Student: The target is a J domain-containing protein from a Myxococcales bacterium, and the binder is a nanobody.

Target sequence: MSADWRTAVLRVAQRLDQLNYFQLLNLKQDASGTEIRGGFRRLAQHYHPDRLGGMDDPELHQAVSAIYRRITEAYSTLRNPITKAAYIEGLEGGELRLDTGKVRSRSLARKKAEEPGKTEAGKRHYQAALAALEKGDLRAAKSEIRSALLFERDEPGFQALLKRIESG

Starting nanobody: QVKLEESGGGLVQAGRSLRLSCAASEHALSINDMGWFRQAPGKERESVAVITLDGDSTSYADSVKGRFTISRDNAKKTLYLQMNSLKPEDTAVYYCAAINIMRPEVDSWGQGTQVTVSS

In silico complex, binder last:
């Protein structure tokens, strides 16, 4: 790795706040999910913090870390349809980064208003299934949604979530 | 796919001006920084000028600063290099380049256009 690489990395780091998430992944806004994943993987390999090892260069370490965090933020937002849609809406208003606090507050309010189920027990298990799914714990998510269905067997929202968990 | 095609090169007397053009695809201009590079006989290719994706920032090699101006026109899908006060040492093949923003390396080169500056 040449001295030119160090200069390039520092320049990229200086520019992170001037790029939207699609630009950070070297993508157009109409990029597919496959292209979003590929763009992230190429950059994550290039900027993986472990590649610096024990190098005594704090400025370079900070730059690589900042880049890695920002491309991860971009990918996390763009891979999720809900946060991607919120991000694009904010981008139209000139916001280059997603405000996760506002999105989380709106998402929680929308979920509560649109929550499937008629019983408190069914709703509780449905919410537990969603929480498990967000953590990537498919076994727990499946267990919780099946519990929700014990209270409301014919609830379409519960059945749809079970199908989603079983397909994925 | 990035296609870049330079034009505007030729033979010119020292002190005169030339304007180079690079026809680029909409895709190239939408995701890349753009630049001009040059290669003189027996020398390595060097960066001459770079313009950022949004057009707000430019940079230049010290040897051309104040004499050369890079610009882009996304509507016409064209990158320009205005070269004023040309010197014999500016003699080179000039290349248009699409530069990856996040891995700063040239993704695509044009075929090049010769600029020859006579004394």

How does the nanobody sit on it?

Tutor: All structures and outcomes here are computed, not measured. Numbering runs sequentially along each chain, not by an antibody scheme. The nanobody's CDR3 lies against the target's helices, with Met102 on a hydrophobic patch formed by Val12, Leu24 and Leu43. CDR1 follows the target loop from Asn26 to Lys28, and its Asp33 forms a salt bridge with the target's Arg15. From CDR2, Leu53 touches the target's Gln23.

Student: What happens with Ile31Trp and Pro104Ala? The binder's Ile31 rests on the target's Leu27 and Lys28, with a backbone hydrogen bond to Asn26, while Pro104 touches Ala8 and Val12.

Tutor: This variant is predicted to be harmful. Trp31 spreads onto Gln23 but loses the backbone bond, and Ala104 only grazes Ala8. The larger ring may not make up for those losses.

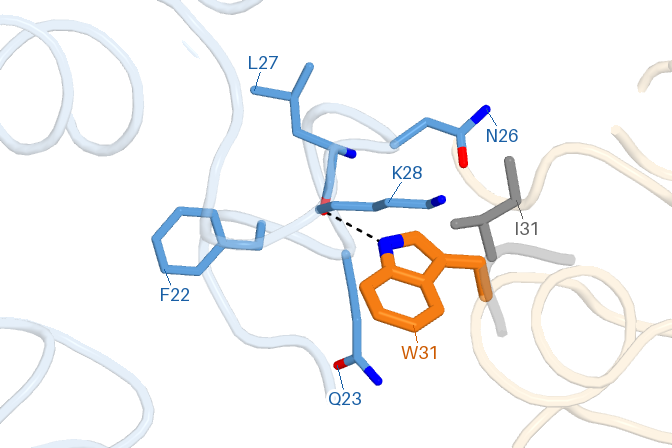
Ile31Trp near the target's Gln23 and Asn26 to Lys28, with the old side chain gray, the new one orange and target residues blue. The close-ups each come from a single predicted structure, whose polar contacts are dashed; the text counts only contacts that most of the models share.

Student: What about His27Glu with Ile101Leu? His27 leans on the target's Lys28, and Ile101 on Arg15 and Leu19.

Tutor: The pair is predicted to be harmful. Glu27 finds no lasting partner, despite the lysine's opposite charge, and Leu101 moves to Gln23. Either loss of the original packing could be responsible.

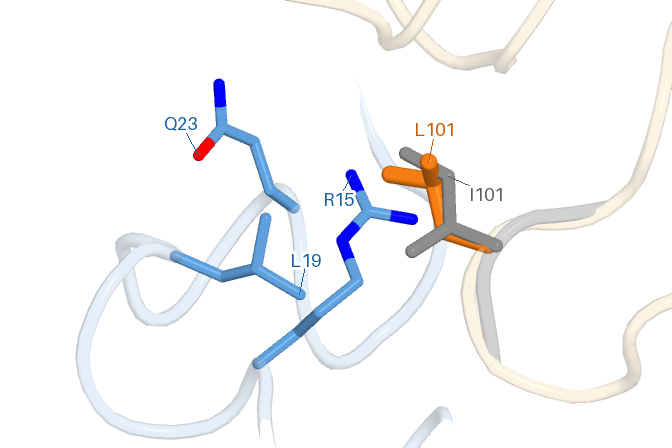
Ile101Leu with the target's Arg15, Leu19 and Gln23.

Student: And Asn100Tyr with Arg103His? Asn100 hydrogen-bonds to the target's Asn26, and Arg103 lies against Leu43 and His46.

Tutor: The prediction is that they are harmful. His103 keeps the same neighbors, but Tyr100 merely rests on Asn26, and Ile31 also loses its bond there. Fewer polar links to that loop may be the cost.

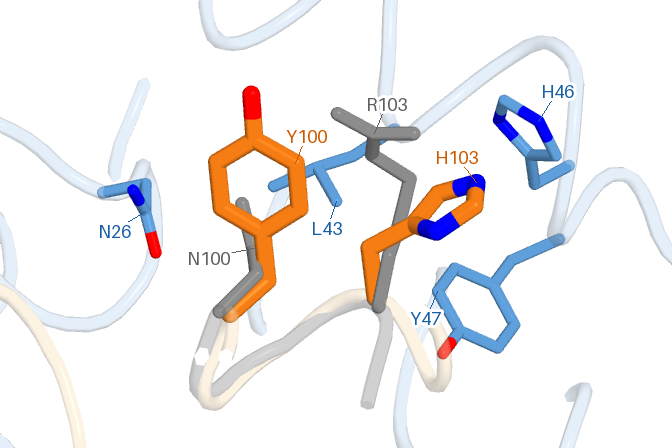
Arg103His and Asn100Tyr with the target's Asn26, Leu43 and His46.

Student: Suppose Asn100Lys replaces that Asn26 partner, while Leu53Tyr changes the residue on the target's Gln23.

Tutor: That is predicted to be harmful. Tyr53 reaches Leu19 and hydrogen-bonds to the backbone of Gln18, but Lys100 hardly meets Asn26. Ile31 loses its backbone bond and Arg103 leaves Leu43, so the losses seem to outweigh the gains.

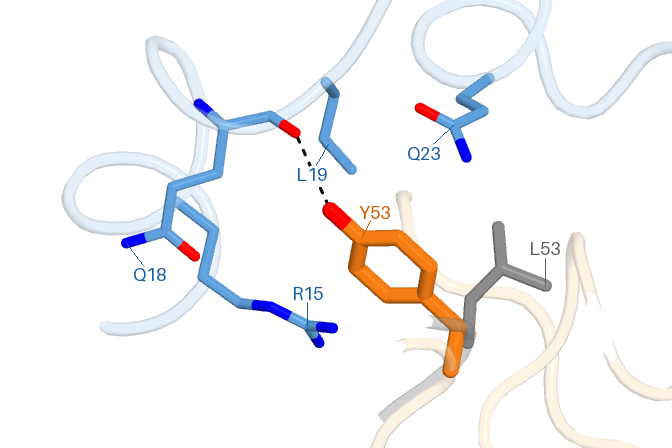
Leu53Tyr with the target's Gln18, Leu19 and Gln23.

Student: How about Ser30Arg and Leu53Trp? Ser30 just brushes the target's Lys28, and Leu53 sits on Gln23.

Tutor: Together they are predicted to be harmful. Arg30 bonds to Gln23 through its backbone, Trp53 settles on Gln18 and Leu19, and the hydrogen bonds from Ile31 and Asn100 to Asn26 disappear. As with tyrosine, a ring at 53 leaves Gln23, perhaps because it is too bulky there.

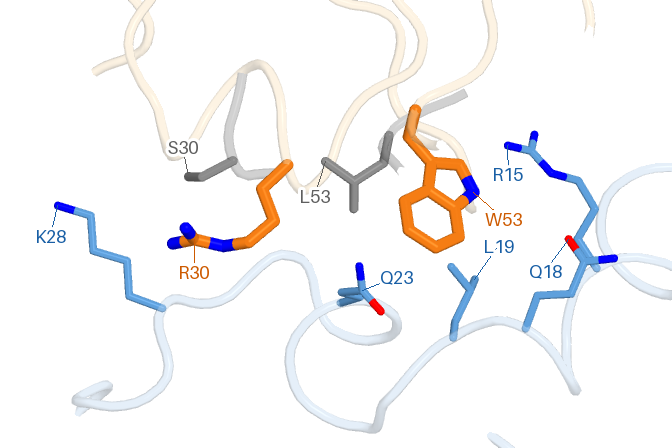
Leu53Trp and Ser30Arg with the target's Gln18, Leu19, Gln23 and Lys28.

Student: What of Ile31Pro with Met102Asp? Ile31 holds the target's Asn26 loop. Met102 covers the hydrophobic patch, and its backbone bonds to Tyr47.

Tutor: These are predicted to be very harmful, and no reliable binding arrangement emerges. Burying a carboxylate among greasy side chains is usually costly, and proline restricts the backbone, so either could contribute.

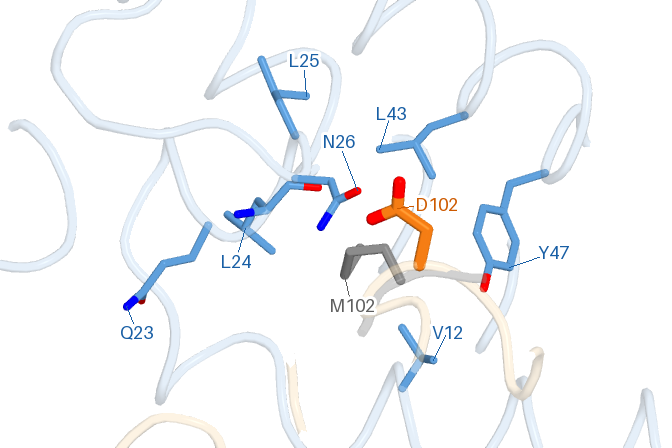
Met102Asp, laid onto the earlier design's pose, with the target's Val12, Leu24, Leu43 and Tyr47.

Student: And Met102Leu with Arg103Leu? Those change the residue on the patch and its neighbor on the target's Leu43 and His46.

Tutor: This variant is predicted to be helpful, and it becomes the best design so far. Leu102 keeps methionine's contacts and adds packing against Tyr47, while Leu103 touches Arg42, Leu43 and His46. The binder's Glu105 gains a salt bridge to Arg42 and Ser30 a backbone bond to Gln23, though Ile31 and Asn100 lose their bonds to Asn26. Leucines plausibly suit this nonpolar surface, and removing a positive charge near Arg42 may help.

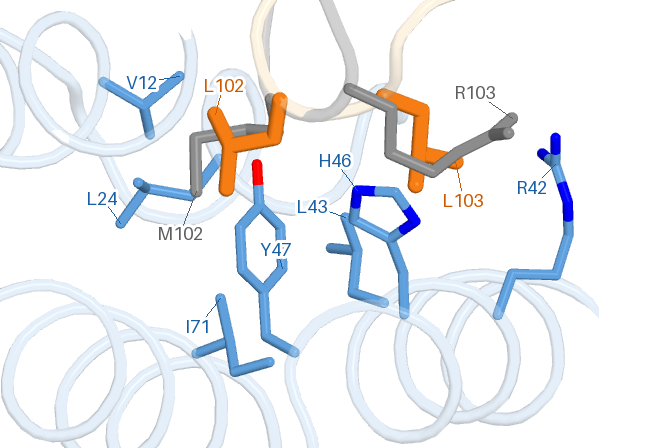
Met102Leu and Arg103Leu with the target's Val12, Leu24, Arg42, Leu43, His46 and Tyr47.

Student: With both leucines carried forward, what do Ser30Lys and Asp33Glu do? Ser30 has that bond to the target's Gln23, and Asp33 pairs with Arg15.

Tutor: They are predicted to be strongly harmful. Both interactions survive, although the binder's Thr52 loses its packing on Arg15. Glutamate's extra length might displace the arginine, but the contacts do not explain so large a drop.

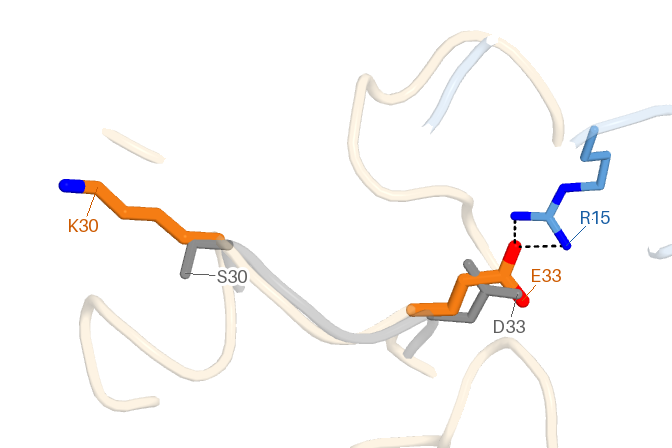
Asp33Glu and Ser30Lys with the target's Arg15.

Student: What about Ile31Met with Asp33Ser? Ile31 now rests on the target's Asn26 and Leu27, and Asp33 holds Arg15.

Tutor: The predicted effect is very harmful, with no dependable placement of the binder. Serine cannot balance arginine's charge, a plausible cause, though Met31 may share the blame.

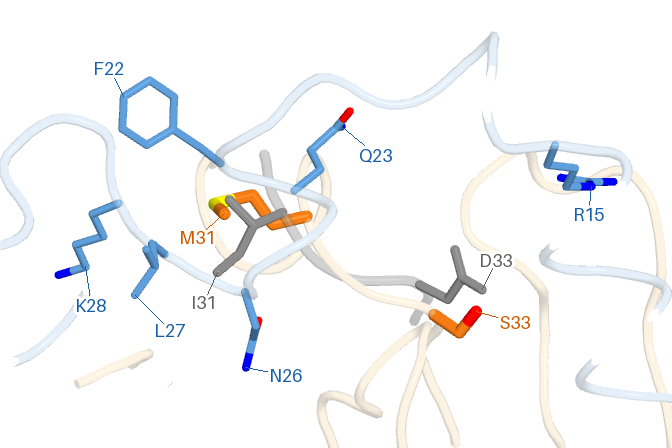
Ile31Met and Asp33Ser with the target's Arg15, Asn26 and Leu27.

Student: And Leu103Ile with Pro104Asn? Leu103 contacts the target's Arg42, Leu43 and His46, and Pro104 now touches His46.

Tutor: This pair is predicted to be harmless, leaving things about level, and is not carried forward. Ile103 keeps leucine's partners and Asn104 reaches Ala8, while polar contacts rearrange around Asn26 and Arg42. A similar aliphatic side chain apparently serves at 103, and proline seems dispensable at 104.

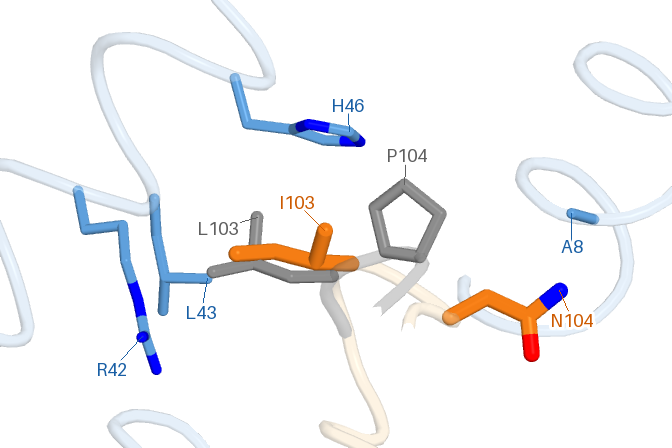
Leu103Ile and Pro104Asn with the target's Ala8, Arg42, Leu43 and His46.

Student: How do Asp33Thr and Leu103Phe fare, replacing the partner of the target's Arg15 and the leucine against Arg42, Leu43 and His46?

Tutor: They are predicted to be severely harmful, and the complex has no trustworthy pose. Threonine removes the charge and phenylalanine may crowd the helix, but their effects cannot be separated.

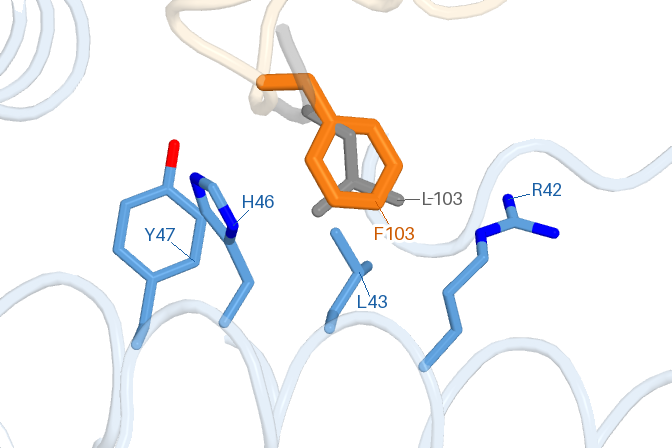
Leu103Phe with the target's Arg42, Leu43, His46 and Tyr47.

Student: What about Leu53Val and Pro104Glu? Leu53 touches the target's Gln23, and Pro104 its His46.

Tutor: The combination is predicted to be helpful and is now the best design so far. Val53 stays on Gln23, while Glu104 forms a salt bridge with Arg11 and lies against Val12. The binder's Ile31 also reaches Gln23 and Asn32 bonds to Asn26, though Leu103 leaves Arg42. The new charge pair is an appealing explanation, but the smaller valine may also let CDR1 settle closer.

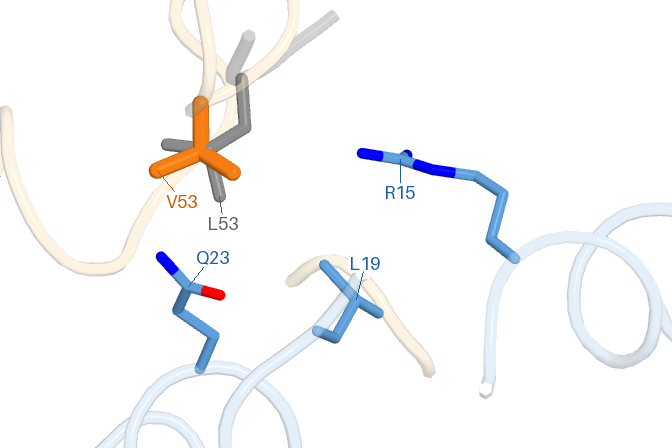
Leu53Val with the target's Arg15, Leu19 and Gln23.

Student: Keeping Val53 and Glu104, what follows from Ile31Pro and Ile101Val? Ile31 now spans the target's Phe22, Gln23, Asn26 and Leu27, and Ile101 touches Leu19.

Tutor: That variant is predicted to be very harmful. Val101 still meets Leu19, but Pro31 keeps only Asn26 and Leu27, and Ser30 loses its bond to Gln23. Proline may distort CDR1, although the smaller Val101 could matter too.

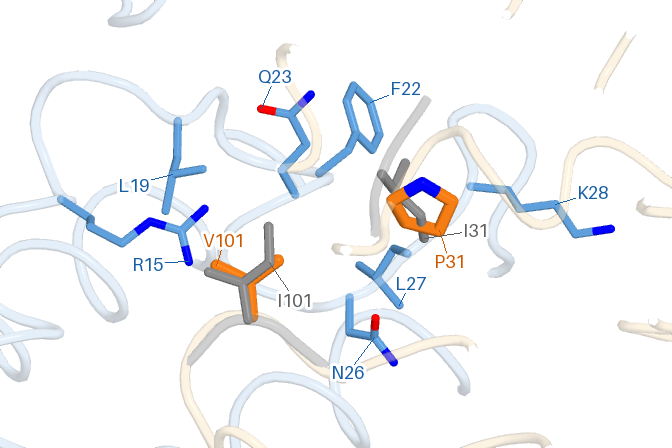
Ile31Pro and Ile101Val with the target's Leu19, Phe22, Gln23, Asn26 and Leu27.

Student: And Asp33Gly with Leu103Ile? Asp33 pairs with the target's Arg15, and Leu103 lies on Leu43 and His46.

Tutor: These are predicted to be markedly harmful. Gly33 makes no stable contact, Ile103 retains only His46, and the binder shifts, rearranging its CDR1 contacts. Since Ile103 is tolerated in an earlier variant, the missing aspartate is the likelier cause.

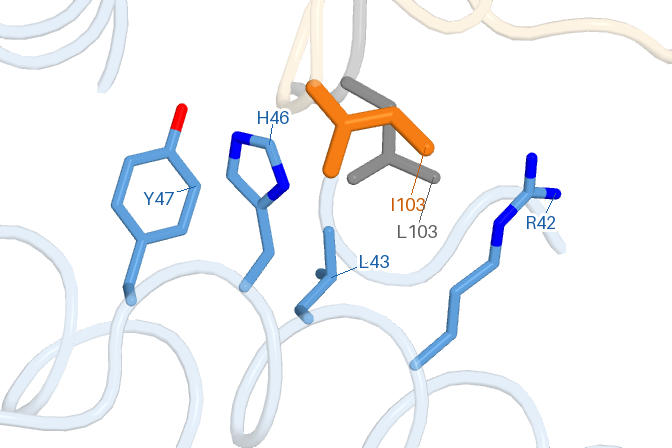
Leu103Ile with the target's Arg42, Leu43, His46 and Tyr47.

Student: What do Ile31Val and Val53Lys do? Both original residues touch the target's Gln23, and Ile31 also covers Phe22, Asn26 and Leu27.

Tutor: By prediction, they are highly harmful. Val31 reaches only Asn26, while Lys53 lies along Leu19 and Gln23. Valine may be too short to cover the loop, and lysine may bring an unwelcome positive charge near Arg15.

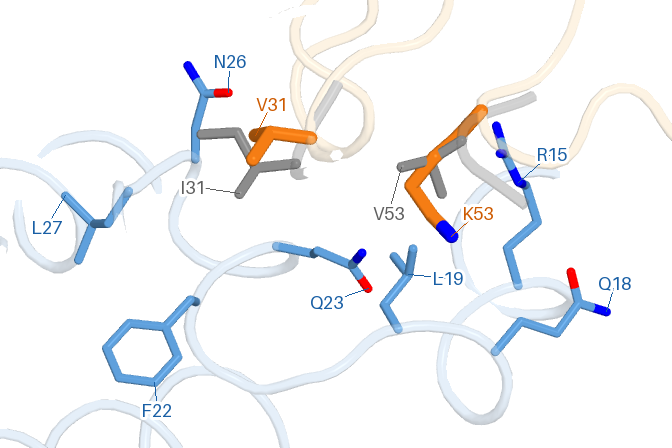
Ile31Val and Val53Lys with the target's Arg15, Leu19, Phe22, Gln23, Asn26 and Leu27.

Student: How about Asp33Met and Leu102Tyr, changing the partner of the target's Arg15 and the leucine on the hydrophobic patch?

Tutor: The pair is predicted to be very harmful, leaving the binder without a credible position. Methionine cannot form the salt bridge, and tyrosine may be too large for the patch. Either could be enough.

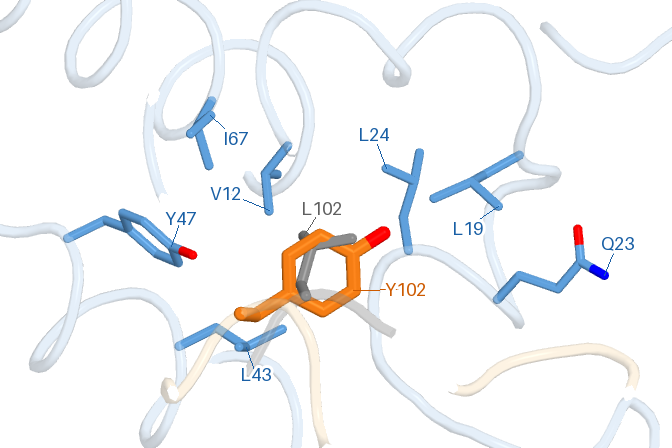
Leu102Tyr with the target's Val12, Leu24, Leu43 and Tyr47.

Student: And Leu102Thr with Asp107Glu? Leu102 contacts the target's Val12, Leu24 and Leu43 and bonds to Tyr47 through its backbone. Asp107 only skims Asn26.

Tutor: This variant is predicted to be harmless, with about the same standing, so it is not adopted. Thr102 gives up Val12 but packs against Leu24, Leu43 and Tyr47, keeps the Tyr47 bond, and hydrogen-bonds to Leu24's backbone. Glu107 pairs with Arg42. These polar gains may offset the smaller side chain at 102.

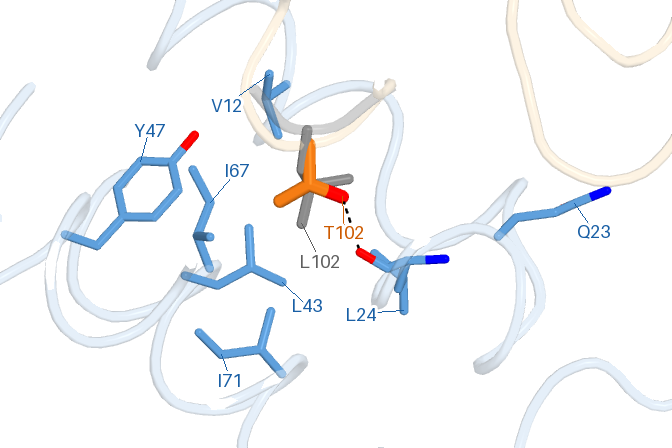
Leu102Thr with the target's Val12, Leu24, Leu43 and Tyr47.

Student: Which design comes out best overall?

Tutor: The one carrying Leu53Val, Met102Leu, Arg103Leu and Pro104Glu. It is predicted to be far better than the start, with a confidently modelled interface.

Final nanobody: QVKLEESGGGLVQAGRSLRLSCAASEHALSINDMGWFRQAPGKERESVAVITVDGDSTSYADSVKGRFTISRDNAKKTLYLQMNSLKPEDTAVYYCAAINILLEEVDSWGQGTQVTVSS

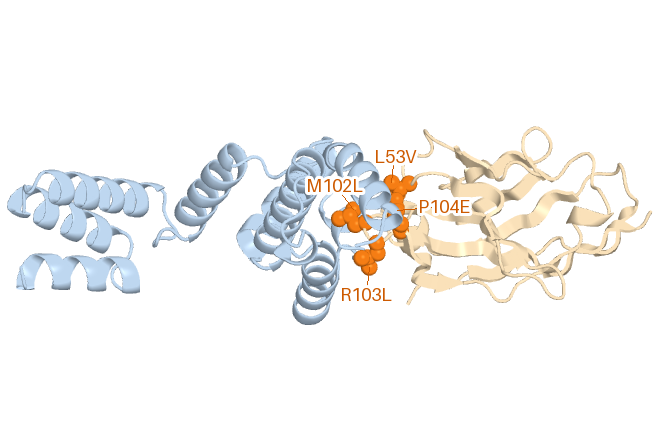
The final complex, with the target pale blue, the binder pale orange and side chains that differ from the start as orange spheres.

Student: So what does this target want from a binder?

Tutor: The predictions favor a compact hydrophobic center flanked by acidic residues. At the center, leucine at binder position 102 covers the target's Val12, Leu24 and Leu43, with its backbone bonded to Tyr47. Threonine is tolerated there alongside Glu107. Position 103 suits leucine, or possibly isoleucine, against Leu43 and His46.

On the flanks, the binder's Asp33 pairs with the target's Arg15, and Glu104 with Arg11. Every variant replacing Asp33 is predicted to be much worse, even with glutamate. The predictions also favor keeping Ile31 across the target's Phe22, Gln23, Asn26 and Leu27, Ile101 on Leu19, and a small aliphatic residue at 53 on Gln23.

They discourage replacing Asp33 or Ile31, putting aspartate at 102 or lysine at 53, and placing large aromatic rings at 53, 100, 102 or 103. Because all substitutions come in pairs, these preferences for individual positions remain inferences.